# Fitting a minibinder to a transcriptional repressor

How can a small protein cover exposed hydrophobic side chains while also satisfying the hydroxyl groups, charges and backbone atoms around them? That is the problem posed by this site on a transcriptional repressor from a Cyclobacteriaceae bacterium.

The target sequence, possibly one domain of the protein: MSELPSRVQELISTPTREEIFKMINSQQDGFTFLDVYTALKNKGINVSITSVQNLLKALSYRGYLKEYNLKKTKTPGRSTIHYKKQHHS

The starting binder, 87 residues long: DELEEEVEEEELEEEVKESLKEIIKNYPSFDEQLQYEIIYYVMEKVVPKLKEGAIFKLSLYDGGETLDISVERISKNQFRLRIRARR

In silico complex, binder last:
Amino acid sequence: MSELPSRVQELISTPTREEIFKMINSQQDGFTFLDVYTALKNKGINVSITSVQNLLKALSYRGYLKEYNLKKTKTPGRSTIHYKKQHHS
Amino acid sequence: DELEEEVEEEELEEEVKESLKEIIKNYPSFDEQLQYEIIYYVMEKVVPKLKEGAIFKLSLYDGGETLDISVERISKNQFRLRIRARR
């Protein structure tokens, strides 16, 4: 956890992204975008929904996070994106 | 009686979900995926934990506007949903 791949480190280029990244790291696996967003708002950290969504997508593309879907409910084809942290060895 | 209460709670939660869907579709700055994620969060993380008389508030900022969402449990059998846009 203390060492980050350079491709991930590049994403944490602003104080705002650093705060979002810290919040992502504090989540238990299985978290959603709104778990992160609400936690940031509760700490008084003002960010846009796009800022949080973009970092989550970037981290997933770079392999830091894994996206997965939980189908639940009556809405066909609809799912909620969940995230878990990937451990690279 | 306990089984009947669980069925009534599930029916109430479904009514809340459908009402939330109807309200939130009026805010086109939210794409379908975001609308679904908001509905999921409210229904899975908020509604089951909301005690009578309690209110949950969430403010979503898109870079220009803030969307305020509130979910209040008025009584055992009633929720109140409000969604409001502000700048």

The binder meets the target through its second helix and first strand. Each round makes a substitution in the binder and compares the result with the best design so far. Every structure and effect described here is computed, not measured.

## 1. What does Lys45Arg do in the second helix?

The modelled interaction gets stronger, and Arg45 is carried forward. Both lysine and arginine form a salt bridge with the target's Asp35, so the charge pairing alone does not explain the gain. Arginine's broad guanidinium group may meet the carboxylate with better geometry.

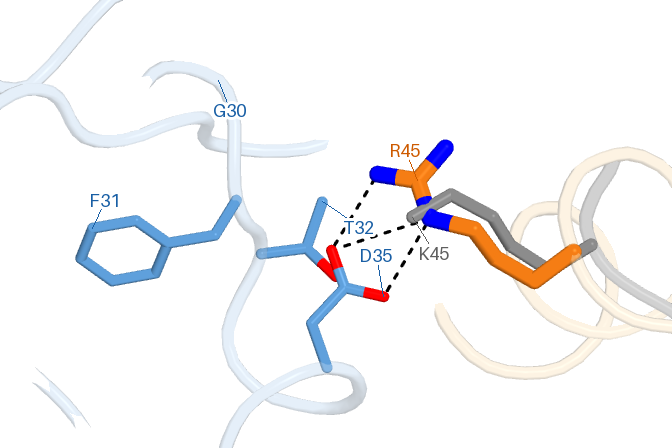
Lys45Arg is shown with the old side chain in gray, the new one in orange, and target residues Gly30, Phe31, Thr32 and Asp35 in blue. The close-ups each come from a single predicted structure, whose polar contacts are dashed; the text follows the consensus of the predictions, so the two can differ.

## 2. How does Tyr40Leu fare in the same helix?

It comes out behind in the prediction, so Tyr40 stays. Tyrosine rests against the target's Thr80 and His82 and hydrogen-bonds to the histidine. Leucine keeps only the Thr80 contact, which suggests that the ring's reach, its hydroxyl or both are useful here.

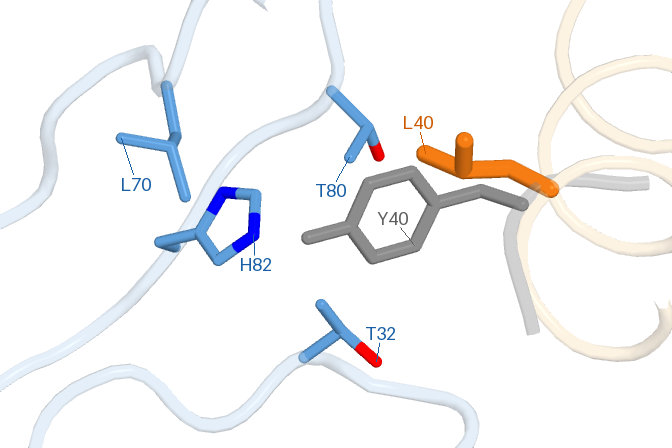
Tyr40Leu appears beside target residues Thr32, Leu70, Thr80 and His82.

## 3. What happens with Ser59Glu in the first strand?

The prediction is about the same, and Ser59 is retained. Either residue hydrogen-bonds through its backbone to the target's Tyr37. Glutamate adds a salt bridge to the target's Lys41, and another appears between binder Glu32 and target Arg78. Such pairs may only just repay the cost of drawing charges away from water.

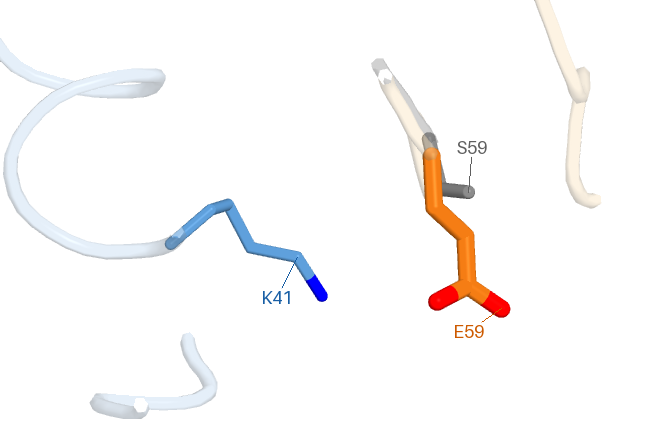
Ser59Glu is drawn with the target's Lys41.

## 4. What is the effect of Glu37Phe in the second helix?

It is expected to reduce affinity sharply and is dropped. Glutamate only grazes the target's Phe33, Leu34, Thr80 and Ile81, yet with phenylalanine the binder can no longer be placed reliably. A rigid ring may need more room than this spot offers.

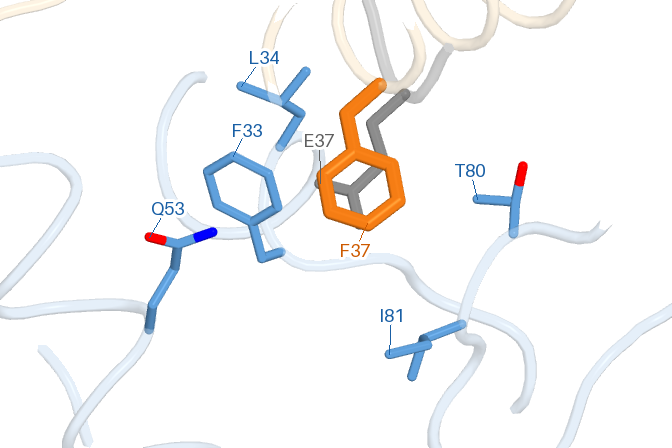
Glu37Phe is shown among target residues Phe33, Leu34, Gln53, Thr80 and Ile81.

## 5. How does Glu11Asn play out in the first helix?

The modelled interaction becomes far weaker, so Glu11 remains. This glutamate has no consistent contact with the target, but the asparagine variant lacks a dependable binding position. The contacts do not explain the result. Asparagine's poorer fit to helices is one possible cause.

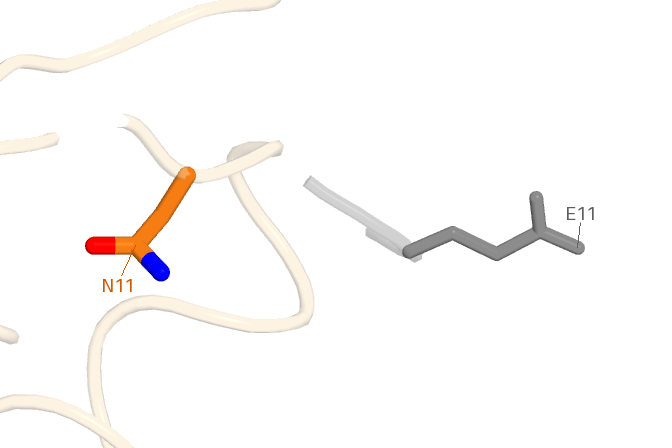
Glu11Asn is overlaid on the earlier design's pose, with no target residue near enough to draw.

## 6. What follows from Gln33Tyr in the second helix?

The variant falls far behind in the prediction and is set aside. Glutamine hydrogen-bonds to the backbone of the target's Ser79, whereas tyrosine leaves the binder's placement uncertain. The bulky ring probably cannot reproduce the bond made by a flexible amide.

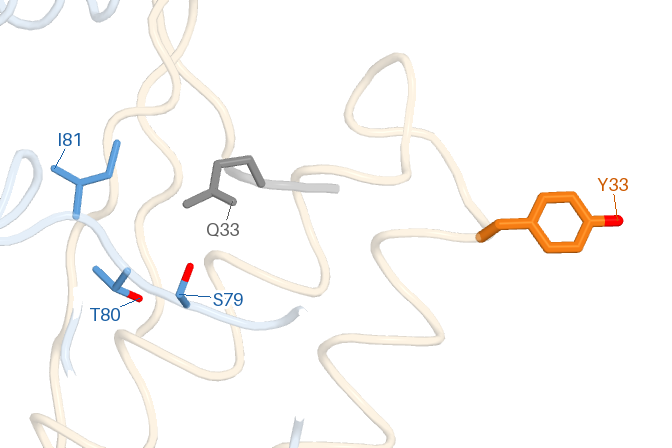
Gln33Tyr is laid onto the earlier design's pose beside target residues Ser79, Thr80 and Ile81.

## 7. What does Tyr61Phe do in the first strand?

Predicted affinity is essentially unchanged, and Tyr61 stays. Both residues lie against the target's Ser48 and use their backbone to hydrogen-bond with the target's Tyr37 and with the backbone of its Ile49. These contacts all survive without the hydroxyl, which appears dispensable.

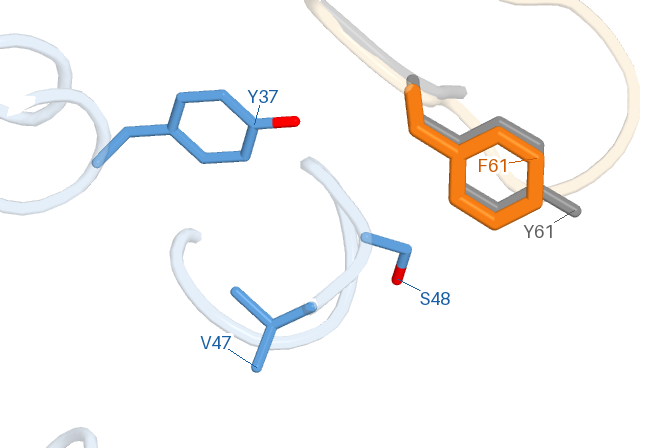
Tyr61Phe appears with target residues Tyr37, Val47 and Ser48.

## 8. How does Glu37Leu fare in the second helix?

A large loss of affinity is predicted, so leucine is not adopted. Glutamate's glancing contacts with the target's Phe33, Leu34, Thr80 and Ile81 give way to a poorly defined complex. Leucine is smaller than phenylalanine yet also does badly, so the trouble may be lost polarity as well as shape.

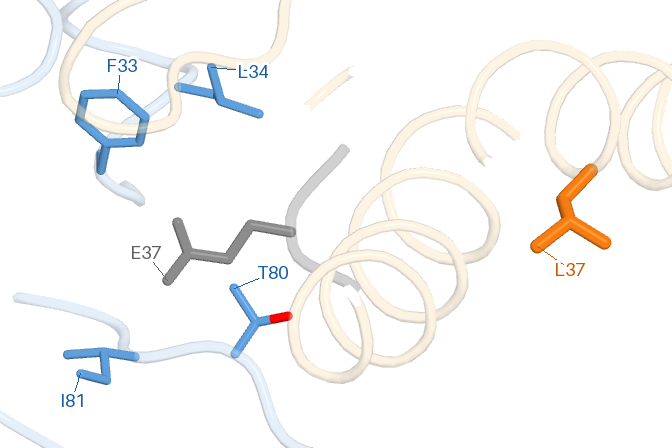
Glu37Leu is superimposed on the earlier design's pose near target residues Phe33, Leu34, Thr80 and Ile81.

## 9. What happens with Glu37Asp at the same position?

It comes out ahead in the prediction and joins Arg45 in the best design so far. Where glutamate merely brushed the surface, aspartate settles against the target's Phe33 and hydrogen-bonds to its Thr80. Binder Glu32 also gains a salt bridge with target Arg78. Being one methylene shorter seems to put the carboxylate where it can accept a hydrogen bond, which neither hydrophobic side chain could do.

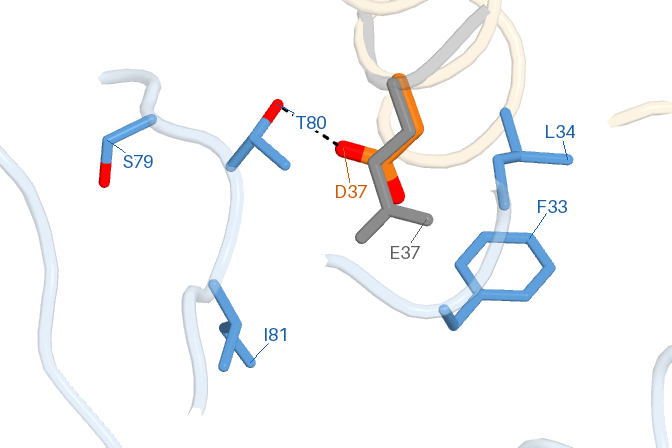
Glu37Asp is drawn among target residues Phe33, Leu34, Ser79, Thr80 and Ile81.

## 10. What is the effect of Glu32Gln in the second helix?

The modelled interaction holds roughly steady, and Glu32 is kept. Glutamate lies along the target's Arg78 and forms a salt bridge with it, while glutamine hardly reaches it. Elsewhere, binder Lys17 gains a hydrogen bond to the backbone of target Lys74. Either that compensates or, as round 3 also suggests, the bridge contributes little.

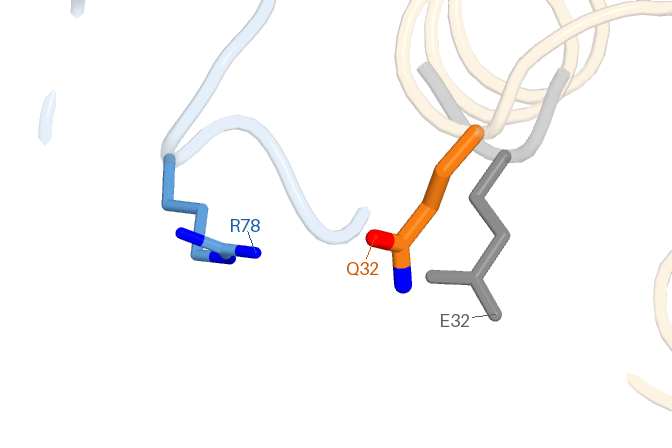
Glu32Gln is shown beside the target's Arg78.

## 11. How does Ile38Gln play out in the second helix?

Expected affinity drops steeply, so Ile38 remains. Isoleucine presses against the target's Leu34, and with glutamine no trustworthy arrangement of the two proteins emerges. A polar amide is probably a poor partner for that hydrocarbon surface.

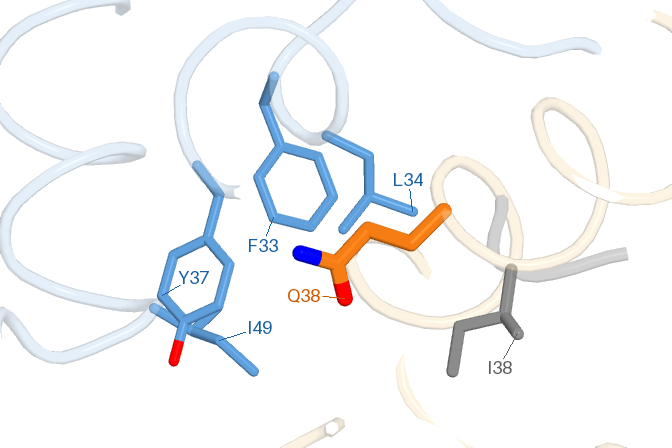
Ile38Gln is overlaid on the earlier design's pose with target residues Phe33, Leu34, Tyr37 and Ile49.

## 12. What follows from Arg45Lys, now that Asp37 is present?

The modelled interaction gets weaker, and Arg45 stays. Lysine preserves the salt bridge with the target's Asp35, but in this design arginine also hydrogen-bonds to the backbone of the target's Gly30. That bond is lost, suggesting that guanidinium helps by engaging two partners at once. The preference agrees with round 1.

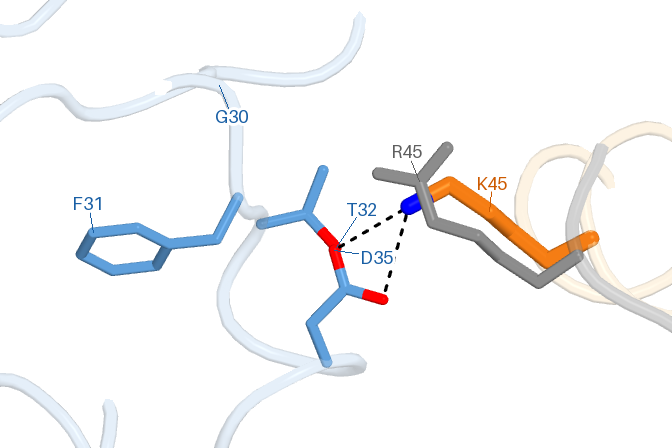
Arg45Lys appears with target residues Gly30, Phe31, Thr32 and Asp35.

## 13. What does Tyr41Ala do in the second helix?

It lands far behind in the prediction and is discarded. Tyrosine spans the target's Leu34, Asp35 and Thr38 and hydrogen-bonds to the threonine. With alanine, it is unclear where the binder sits. A methyl group presumably leaves a gap where the ring and hydroxyl met the target's helix.

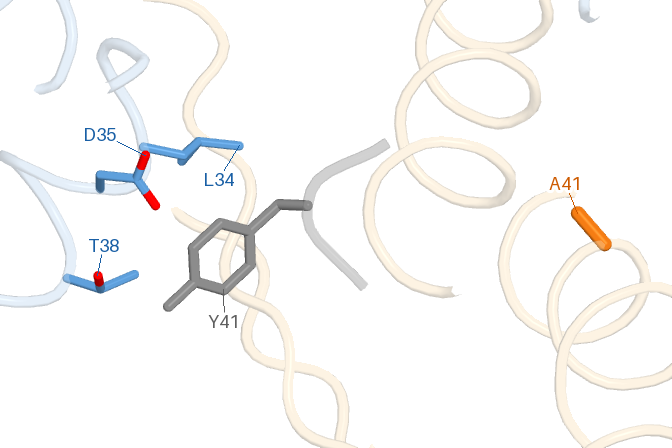
Tyr41Ala is laid onto the earlier design's pose near target residues Leu34, Asp35 and Thr38.

## 14. How does Arg45Tyr fare in the second helix?

This substitution is expected to reduce affinity greatly, so Arg45 is retained. The salt bridge to the target's Asp35 and the hydrogen bond to its Gly30 backbone both disappear, leaving only a faint contact with its His82. Taken with the lysine results, this points to a need for positive charge, best supplied by arginine.

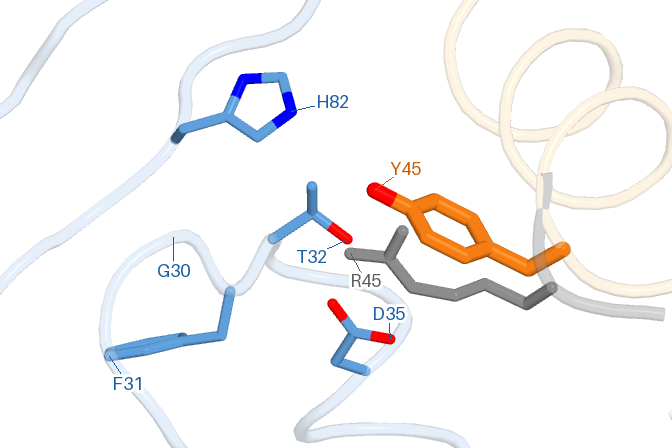
Arg45Tyr is drawn with target residues Gly30, Phe31, Thr32, Asp35 and His82.

## 15. What happens with Asp62Asn in the first strand?

It is expected to enhance affinity, and Asn62 is carried forward with Asp37 and Arg45. Asp62 touches the target's Ile49 in the starting design but has no persistent contact by this round. Asparagine hydrogen-bonds to the target's Thr50, and binder Leu34 gains contact with target Ile49. The neutral amide can donate as well as accept hydrogen bonds and costs less to bury, either of which may help.

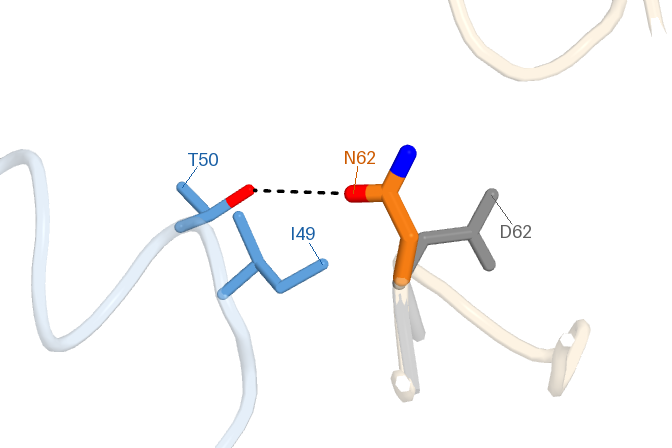
Asp62Asn is shown beside target residues Ile49 and Thr50.

## 16. What is the effect of Phe56Tyr in the first strand?

The two designs come out about level in the prediction, and Phe56 stays. Phenylalanine makes no lasting target contact, and tyrosine only skims the target's Thr38. Meanwhile, binder Leu58 loses its contact with target Tyr37. The added hydroxyl seems to find no useful partner.

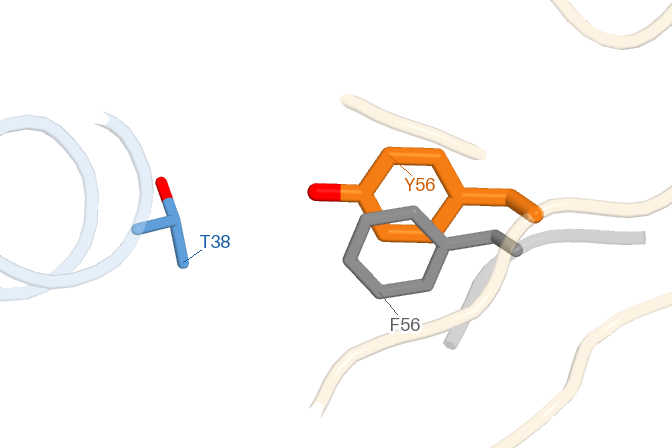
Phe56Tyr appears with the target's Thr38.

## 17. How does Lys17Arg play out in the first helix?

The modelled interaction is much the same, so Lys17 remains. Lysine has no regular partner on the target in the best design so far, and arginine just brushes the target's Lys74. The position probably lies too far out for a swap of positive side chains to matter.

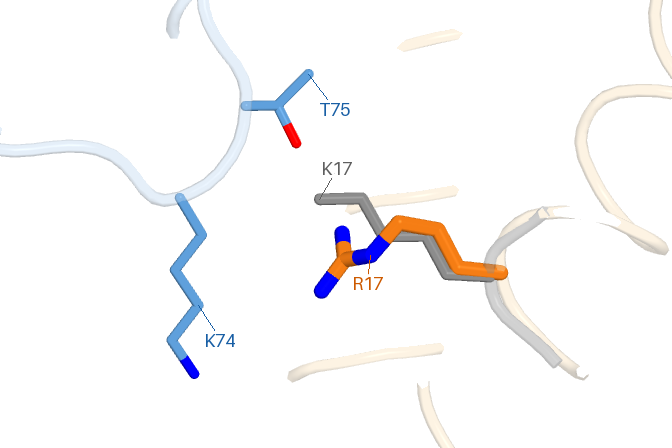
Lys17Arg is drawn near target residues Lys74 and Thr75.

## Which design is best overall?

The design from round 15, carrying Glu37Asp + Lys45Arg + Asp62Asn, comes out far ahead of the start in the prediction, and its interface is modelled with confidence.

Its sequence: DELEEEVEEEELEEEVKESLKEIIKNYPSFDEQLQYDIIYYVMERVVPKLKEGAIFKLSLYNGGETLDISVERISKNQFRLRIRARR

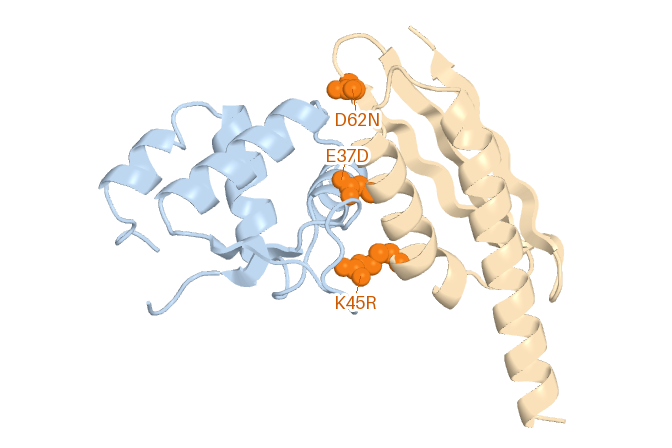
The whole final complex is shown with the target in pale blue, the binder in pale orange and the side chains changed by Glu37Asp + Lys45Arg + Asp62Asn as orange spheres.

## What does this target want from a binder?

The predictions favor a helix that covers the target's Leu34 with the hydrophobic Ile38 and the large aromatic Tyr41, surrounded by closely fitted polar groups. On the binder, these are a short carboxylate at 37 for target Thr80, a glutamine amide at 33 for the backbone of target Ser79, a tyrosine at 40 for target His82, and an arginine at 45 for target Asp35 and Gly30.

Along the binder's strand, a neutral amide at 62 is favored for target Thr50. Binder positions 59 and 61 hydrogen-bond through their backbones and tolerate the substitutions tried. Its Leu58 and Leu60 cover target Tyr37, Thr38 and Ile49, though no round tests them.

In the binder, the predictions argue against hydrophobic replacements at 37, tyrosine at 33 or 45, a polar amide at 38, and smaller side chains at 40 or 41. Asparagine at 11 is also disfavored, despite its distance from the target. Extra salt bridges from positions 32 and 59 bring no clear benefit, while the predicted gains all come from small adjustments to the length, shape or charge of side chains that are already polar.